# Interface mutations in a nanobody designed against a LuxR-type protein

The target, an HTH luxR-type domain-containing protein from Anaerolineae (possibly a single domain of it), has the sequence: MSNSKTDTKIQMKLHLTPRQRQCLHLTARGLTAKATALHLGISERMVRMHLEGARLRLTAGSTAQAIYLATKMGII

The starting binder, a 119-residue nanobody, is: QVQLVESGGGLVQAGGSLRLSCAASGSISNILVMGWYRQAPGKQRELVAAIVGGSDLLYADSVKGRFTISRDNAKNTVYLQMNSLKPGDTAVYYCNLTLRRGGEIYAYWGQGTQVTVSS

This is the structural model for those sequences.
Amino acid sequence: MSNSKTDTKIQMKLHLTPRQRQCLHLTARGLTAKATALHLGISERMVRMHLEGARLRLTAGSTAQAIYLATKMGII
Amino acid sequence: QVQLVESGGGLVQAGGSLRLSCAASGSISNILVMGWYRQAPGKQRELVAAIVGGSDLLYADSVKGRFTISRDNAKNTVYLQMNSLKPGDTAVYYCNLTLRRGGEIYAYWGQGTQVTVSS
Repeated sequence: MSNSKTDTKIQMKLHLTPRQRQCLHLTARGLTAKATALHLGISERMVRMHLEGARLRLTAGSTAQAIYLATKMGII
Repeated sequence: QVQLVESGGGLVQAGGSLRLSCAASGSISNILVMGWYRQAPGKQRELVAAIVGGSDLLYADSVKGRFTISRDNAKNTVYLQMNSLKPGDTAVYYCNLTLRRGGEIYAYWGQGTQVTVSS
């Protein structure tokens, strides 16, 4: 969440949770949400939740954009 | 510490143009992304245009062909030329700089500049 000290958002450490990183990585490798869910042993809804979280952390408008940015930043 | 200062926003009629500037100062090295995001009331902040990895250009589909991002490396300044503006472009525009420091990745944001496009 934003820094509330002056309502000014100056600096944010950018990282993904382990699950967010796993889901984004497998999606980047071409797995569907269903296939990712099977691989990780979690529900498809949970995979979509983690992908949305990763997208929001990266301020990305799509999963494809999130994958691109994360790759260029070396996060995945 | 990095500081980002946006300028160039304002009120403009539909079909008009604006040029936004973002001057970056402070300890700037290892830049991964420089770009512009925008946020309209009640909406999530979205990427508008970015320079990634020093030369790759990324644009939101809604602005392709109308907006151009560019950079003056000597001044650590990024620009957004906005042509053929539409009322739907009305938002606060934020400059973003993402860099690597000490093995971590940090995102820095400016205070924002208001762009209002009247019909």

Numbering is sequential along each chain and follows no antibody scheme. Structures and binding changes alike are a model's predictions, not measurements.

The site has two parts. An extended target segment, including Gln11 to Leu14, pairs its backbone with the binder's CDR3. Beside it, a largely helical surface presents Thr59 and Gln65 to the framework, Tyr68 and Lys72 to CDR2, and Met73 to CDR1 and CDR3. Each trial introduces mutations into the parent, the best binder so far.

## Trial 1: p.Ile105Phe

In CDR3, Ile105 forms a backbone hydrogen bond with target Leu14 and nestles against Leu14, Met73 and Ile75. With phenylalanine here, predicted binding is sharply reduced. No reliable complex emerges, perhaps because the rigid ring cannot fit this hydrophobic cluster while preserving the backbone pairing.

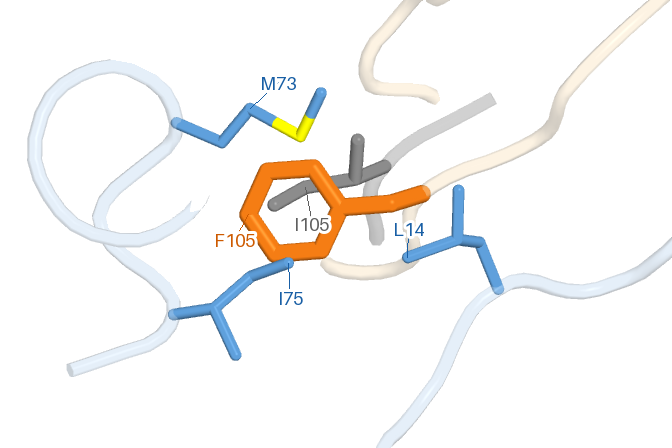
Mutation p.Ile105Phe near Leu14, Met73 and Ile75, with the old side chain gray, the new one orange and target residues blue. In every panel, a dashed line is a polar contact in that particular model; a bond that most other predictions lack is treated as absent in the text.

## Trial 2: p.Arg100His, p.Glu104Leu, p.Ile105Val and p.Ala107Ser

Within CDR3, Arg100 hydrogen-bonds to the target's Met73 backbone, Glu104 touches Lys13, Ile105 occupies the hydrophobic cluster, and Ala107 pairs with the Met12 backbone. The variant ranks far lower. Its placement is uncertain, and although shortening Arg100 and Ile105 could loosen both contacts with Met73, no single mutation can be blamed.

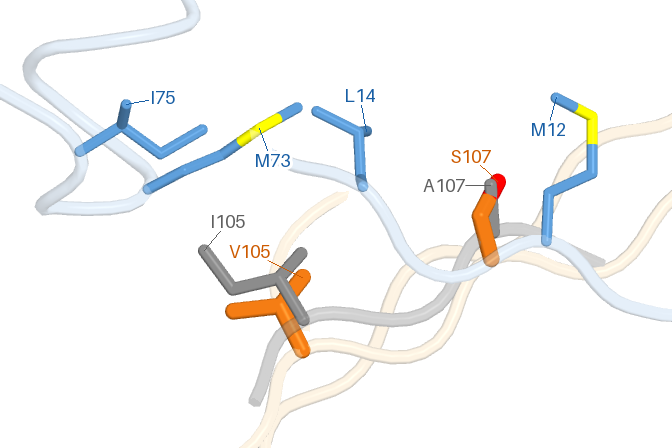
Mutations p.Ile105Val and p.Ala107Ser, overlaid on the parent's pose, with target Met12, Leu14, Met73 and Ile75.

## Trial 3: p.Ile105Val, p.Tyr106Glu, p.Ala107Pro and p.Tyr108Arg

These consecutive CDR3 residues follow the target's extended segment: Ile105 and Ala107 pair with its backbone, Tyr106 contacts Gln11 and Lys13, and Tyr108 hydrogen-bonds to Gln11. Computed binding goes down steeply. The model finds no convincing arrangement. Proline lacks the amide hydrogen used in strand pairing, one plausible cause among several.

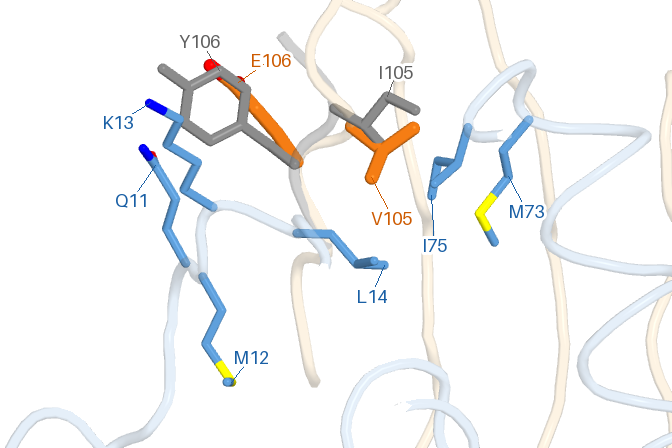
Mutations p.Ile105Val and p.Tyr106Glu, overlaid on the parent's pose, with target Gln11 to Leu14, Met73 and Ile75.

## Trial 4: p.Ala107Gln and p.Tyr108Thr

Ala107 meets target Met12 through its backbone, while Tyr108 rests on Gln11 and hydrogen-bonds to it. Predicted binding is improved, and this variant becomes the parent. Gln107 keeps the backbone bond and reaches target Leu14, whereas Thr108 only grazes Gln11. The added packing may outweigh the lost tyrosine contacts, though the mutations are not tested separately.

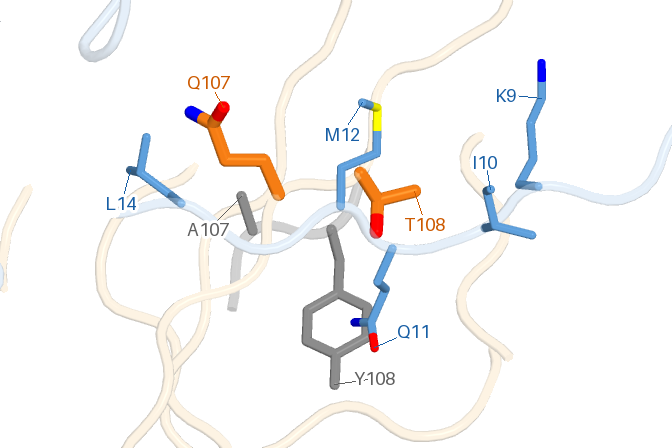
Mutations p.Ala107Gln and p.Tyr108Thr beside target Lys9 to Met12 and Leu14.

## Trial 5: p.Leu32Ile and p.Val52Pro

Leu32 in CDR1 lies against target Met73, and Val52 in CDR2 against Tyr68 and Lys72. The pair brings a predicted loss. Pro52 retains both partners, but Ile32 merely brushes Lys72 and Met73, and binder Ile105 loses target Ile75. Looser packing around Met73 is a likely explanation.

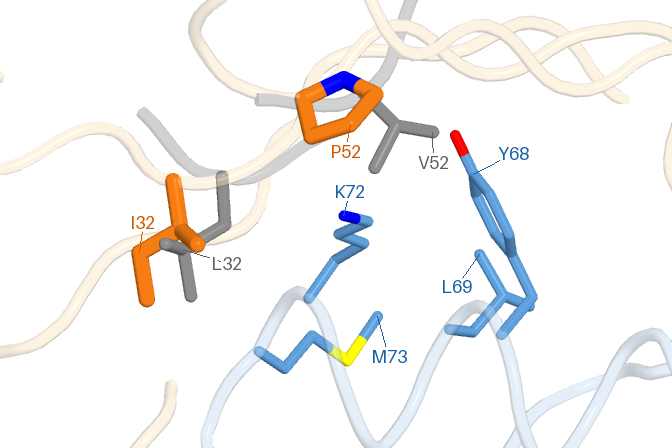
Mutations p.Val52Pro and p.Leu32Ile with target Tyr68, Leu69, Lys72 and Met73.

## Trial 6: p.Thr98Arg

Thr98, near the base of CDR3, contacts only Met73 on the target. Arginine is predicted to boost binding and is carried forward. It touches target Leu14 and Met73 and hydrogen-bonds to the target's Leu58 backbone. Binder Val33 gains Met73, while Ile105 stops packing on Leu14. Arginine probably suits the spot because its aliphatic stem covers hydrophobic residues while its tip reaches a backbone carbonyl.

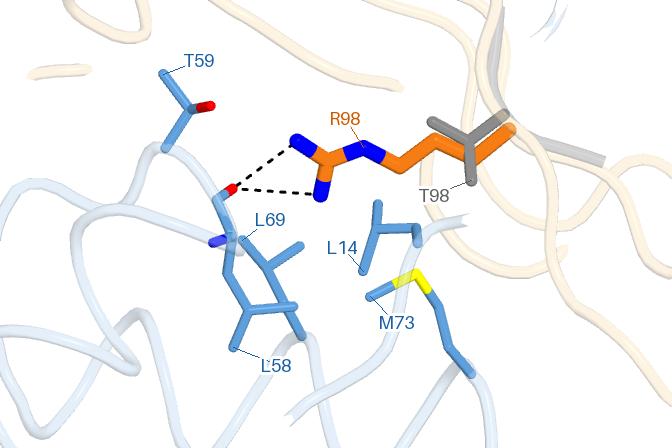
Mutation p.Thr98Arg among target Leu14, Leu58, Thr59, Leu69 and Met73.

## Trial 7: p.Val52Pro

The contact of Val52 with target Tyr68 and Lys72 is now altered alone. Predicted binding is essentially unchanged, so valine stays. Proline covers the same residues, and binder Asp56 and Arg98 add packing on target Lys72 and Leu58, respectively. This tolerance points to Ile32 as the problem in trial 5, although the parents differ.

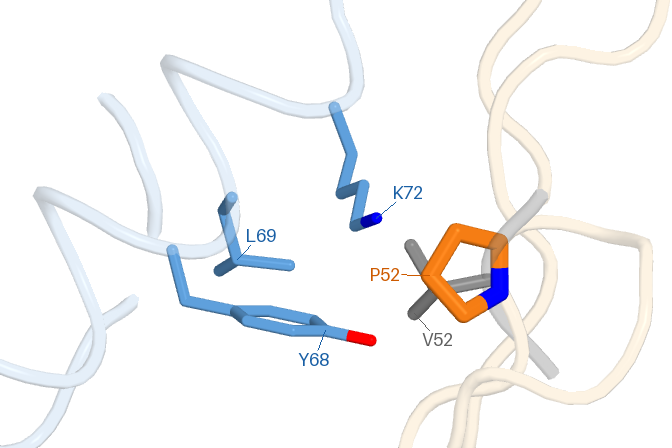
Mutation p.Val52Pro facing target Tyr68, Leu69 and Lys72.

## Trial 8: p.Arg101His and p.Tyr106Phe

In the parent's CDR3, Arg101 hydrogen-bonds to target Gln11, and Tyr106 lies across Gln11 and Lys13. The variant ranks about level and is not kept. His101 has no persistent partner, while Phe106 adds target Met12. Either both mutations matter little or their effects cancel.

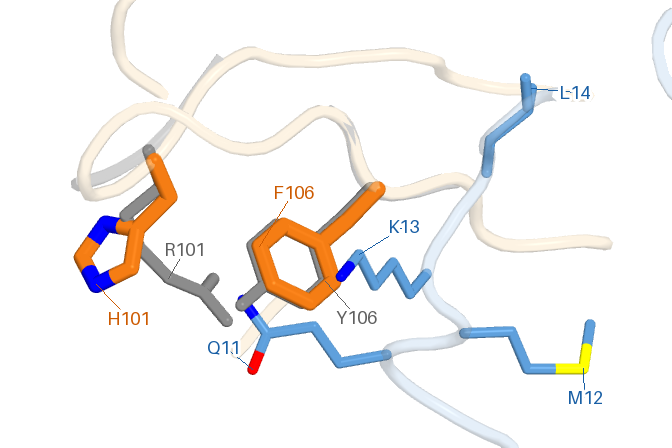
Mutations p.Tyr106Phe and p.Arg101His along target Gln11 to Leu14.

## Trial 9: p.Ile31Val, p.Gly53Asn, p.Tyr106Phe and p.Thr108Met

Ile31 in CDR1 and Gly53 in CDR2 make no lasting target contact, Tyr106 covers Gln11 and Lys13, and Thr108 skims Gln11. Computed binding goes up, and all four mutations enter the parent. Val31 remains free of the target, but Asn53 touches Lys72 and hydrogen-bonds to its backbone. Phe106 lies on Met12 and Lys13, and Met108 on Ile10 and Gln11. Extending the interface on both sides may explain the gain, which cannot be assigned to one residue.

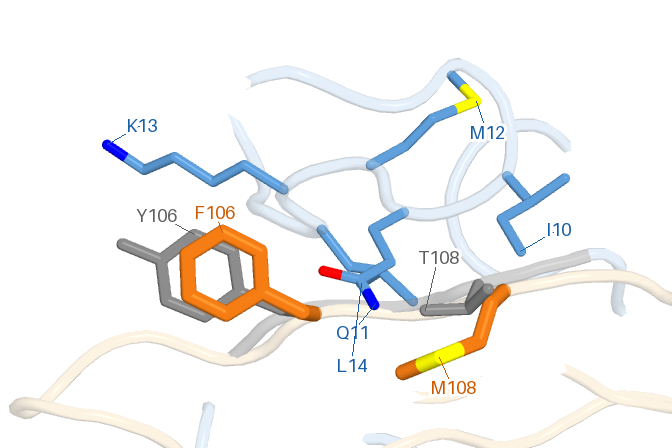
Mutations p.Tyr106Phe and p.Thr108Met along target Ile10 to Leu14.

## Trial 10: p.Arg98Trp and p.Gln107Lys

Arg98 links target Leu14, Met73 and the Leu58 backbone, while Gln107 pairs with Met12 and touches Leu14. A large predicted loss follows. The complex cannot be modelled with confidence. Tryptophan may be too bulky and unable to reproduce arginine's hydrogen bond, but the lysine could also contribute.

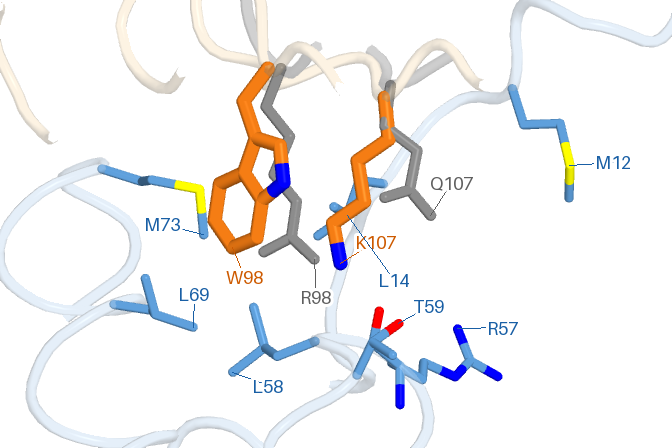
Mutations p.Arg98Trp and p.Gln107Lys, overlaid on the parent's pose, with target residues including Met12, Leu14, Leu58 and Met73.

## Trial 11: p.Leu32Pro and p.Arg101Glu

Leu32 rests on target Met73, and Arg101 now only grazes Gln11. Together the mutations are predicted to diminish binding greatly. The binder shifts, leaving Pro32 scarcely touching Met73 and Glu101 marginal at Gln11, although Ile105 regains packing on target Leu14. Proline may distort CDR1, but an effect of the charge reversal cannot be excluded.

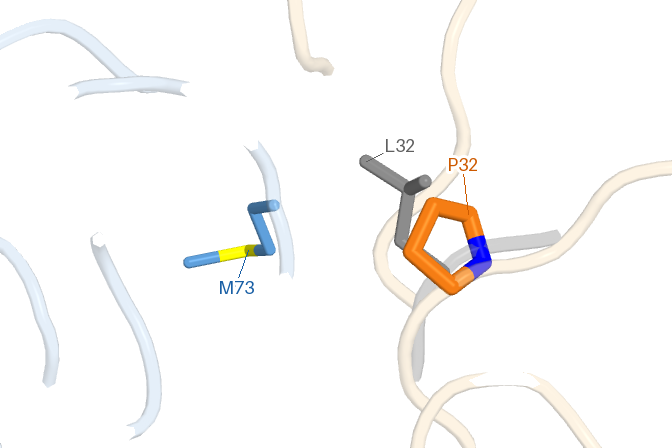
Mutation p.Leu32Pro beside target Met73.

## Trial 12: p.Leu32Val and p.Val33Ala

Both CDR1 residues pack against target Met73. With the smaller side chains, the design ranks much lower. Val32 still reaches Met73, but Ala33 has no steady partner and Met108 loses target Ile10. New packing of binder Leu58 on Leu69 and Ile105 on Leu14 does not compensate, suggesting that Met73 needs fuller coverage.

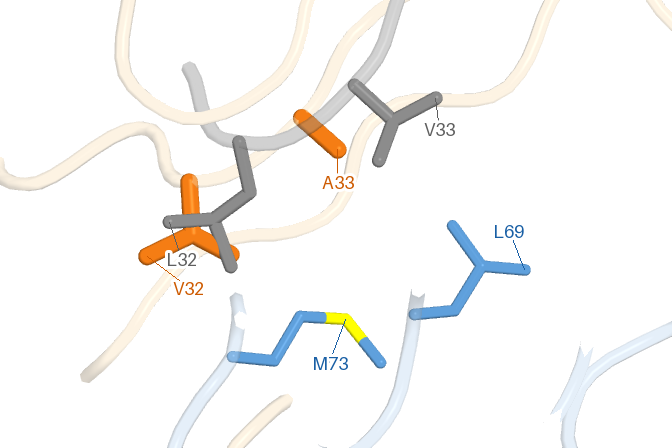
Mutations p.Leu32Val and p.Val33Ala near target Leu69 and Met73.

## Trial 13: p.Val52Phe

Val52, against target Tyr68 and Lys72, is exchanged for an aromatic residue. Computed binding holds about steady, and the parent is retained. Phe52 and binder Leu58 both reach target Leu69, and Asp56 packs on Lys72. However, Asn53 loses its hydrogen bond and Met108 its Ile10 contact, so gains and losses may balance.

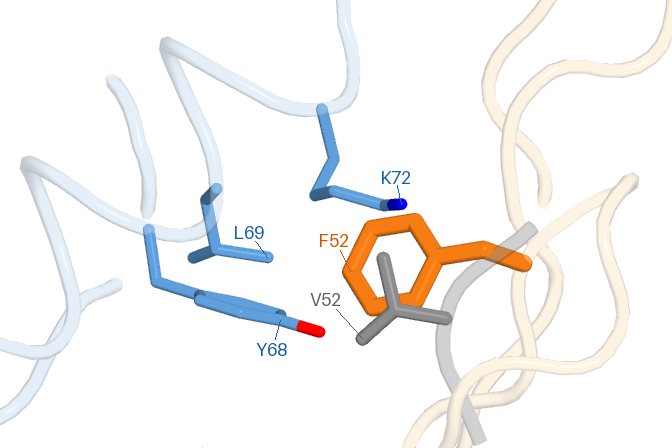
Mutation p.Val52Phe with target Tyr68, Leu69 and Lys72.

## Trial 14: p.Leu32Phe, p.Asn53Tyr, p.Glu104Tyr and p.Met108Ile

Leu32 contacts target Met73, Asn53 bonds to the Lys72 backbone, Glu104 forms a salt bridge with Lys13, and Met108 covers Ile10 and Gln11. Predicted binding is heavily reduced. No dependable structure is available to explain why, though three new rings could crowd the interface, and tyrosine cannot sustain the salt bridge.

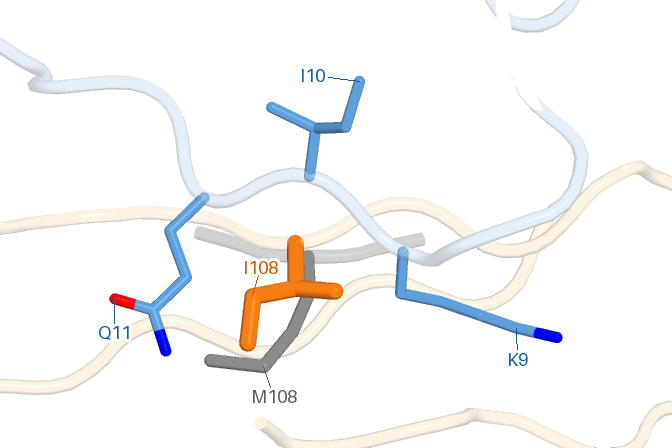
Mutation p.Met108Ile beside target Lys9, Ile10 and Gln11.

## Trial 15: p.Leu32Ile and p.Phe106Tyr

Leu32 sits on target Met73, and Phe106 on Met12 and Lys13. Computed binding goes down. Ile32 keeps Met73, and Tyr106 trades Met12 for Gln11. Binder Ile105 regains Leu14, but Val33 loses Met73 and Asn53 its hydrogen bond. With trial 5, this suggests that isoleucine's branching near the backbone suits position 32 poorly, although it is never tested alone.

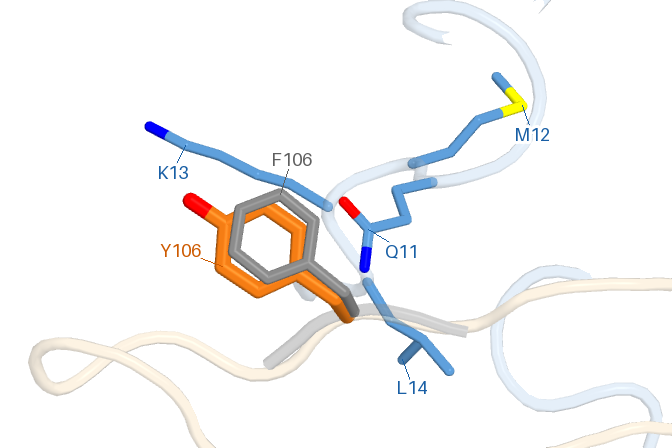
Mutation p.Phe106Tyr along target Gln11 to Leu14.

## Trial 16: p.Arg100Leu and p.Arg101Ser

Arg100 hydrogen-bonds to the target's Met73 backbone, whereas Arg101 hardly meets Gln11. The variant ranks lower. Neither replacement holds a target contact, and Met108 loses Ile10. Since Arg101 is replaced without net cost in trial 8, the missing Arg100 bond, probably to a carbonyl at the end of the helix, is the likelier cause.

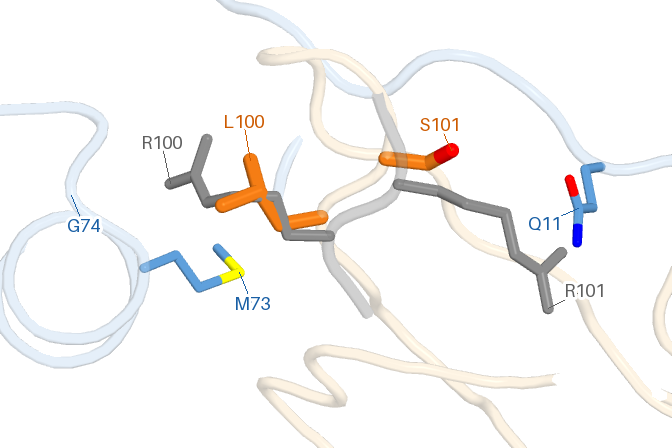
Mutations p.Arg100Leu and p.Arg101Ser with target Gln11, Met73 and Gly74.

## Trial 17: p.Asn53Lys and p.Leu58Phe

In CDR2, Asn53 packs against target Lys72 and bonds to its backbone, while the binder's Leu58 touches Tyr68. Predicted binding is about the same, and neither mutation is adopted. Lys53 only brushes Lys72, Phe58 keeps Tyr68, and framework Tyr37 gains a hydrogen bond to the target's Thr59 backbone. The Asn53 bond therefore seems dispensable or replaceable.

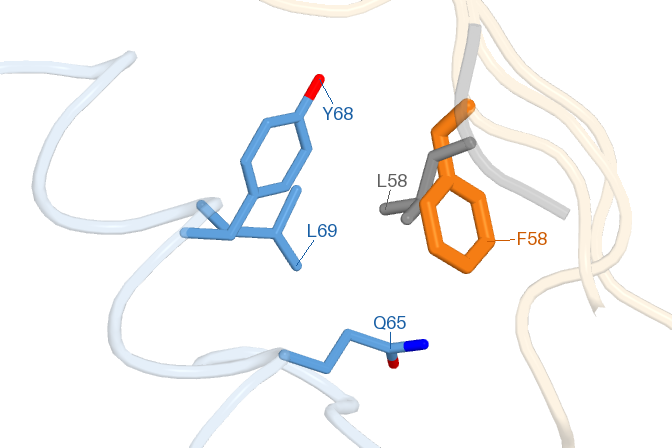
Binder mutation p.Leu58Phe near target Gln65, Tyr68 and Leu69.

## Trial 18: p.Asp56Leu

Asp56 in CDR2 forms a salt bridge with target Lys72. Substituting leucine gives a predicted loss. The new side chain packs against the lysine, binder Val52 loses Tyr68, and Arg101 recovers a hydrogen bond to Gln11. This isolated mutation suggests that Lys72 is better served by an opposite charge than by nonpolar contact.

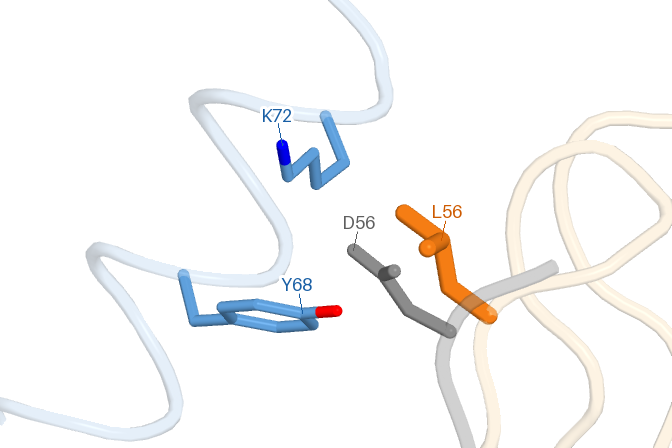
Mutation p.Asp56Leu with target Tyr68 and Lys72.

## Trial 19: p.Arg98Met and p.Met108Asp

Arg98 touches target Leu14 and Met73 and bonds to the Leu58 backbone, while Met108 covers Ile10 and Gln11. The design ranks far lower. Met98 preserves the packing but not the hydrogen bond, and Asp108 retains only Gln11, though Ile105 regains Leu14. Losing arginine's polar tip and placing a charge near the hydrophobic Ile10 may both contribute.

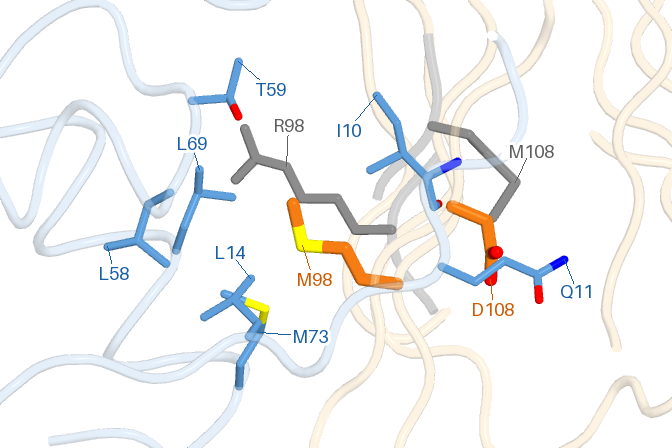
Mutations p.Arg98Met and p.Met108Asp with target residues including Ile10, Gln11, Leu14, Leu58 and Met73.

## The final design and the target's preferences

The best design, from trial 9, has the sequence: QVQLVESGGGLVQAGGSLRLSCAASGSISNVLVMGWYRQAPGKQRELVAAIVNGSDLLYADSVKGRFTISRDNAKNTVYLQMNSLKPGDTAVYYCNLRLRRGGEIFQMWGQGTQVTVSS

It carries p.Ile31Val, p.Gly53Asn, p.Thr98Arg, p.Tyr106Phe, p.Ala107Gln and p.Tyr108Met. Its predicted binding is much improved over the start, and its interface is modelled with confidence.

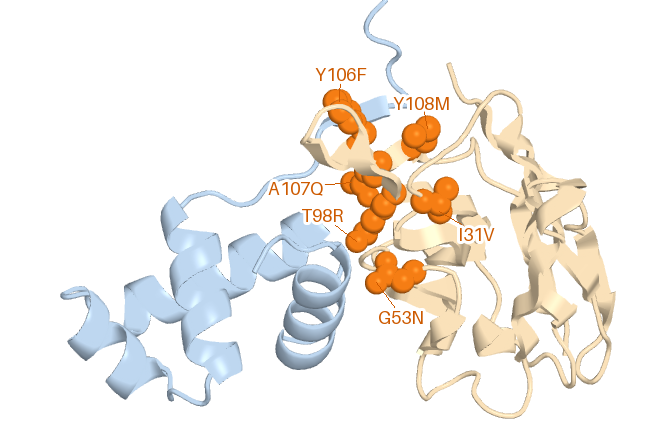
The final complex, with the target pale blue, the binder pale orange and side chains differing from the start as orange spheres.

The predictions favor a CDR3 that pairs like a strand with the target, joining the backbones of Ile105, Gln107 and framework Trp109 to those of Leu14, Met12 and Ile10. Hydrophobic Phe106 and Met108 cover this segment, and Glu104 complements its Lys13. Around target Met73, they favor aliphatic packing from Leu32, Val33 and Ile105, with arginines at 98 and 100 reaching the target backbone. Target Lys72 prefers an acidic partner at 56. Binder positions 52, 53, 58 and 101 appear more permissive, while the framework contacts with Thr59 and Gln65 are not tested by mutation.

Single mutations argue against phenylalanine at 105 and leucine at 56. Combined mutations, less conclusively, argue against replacing Leu32, Arg98 or Arg100, shrinking Val33, or introducing proline at 107 or aspartate at 108.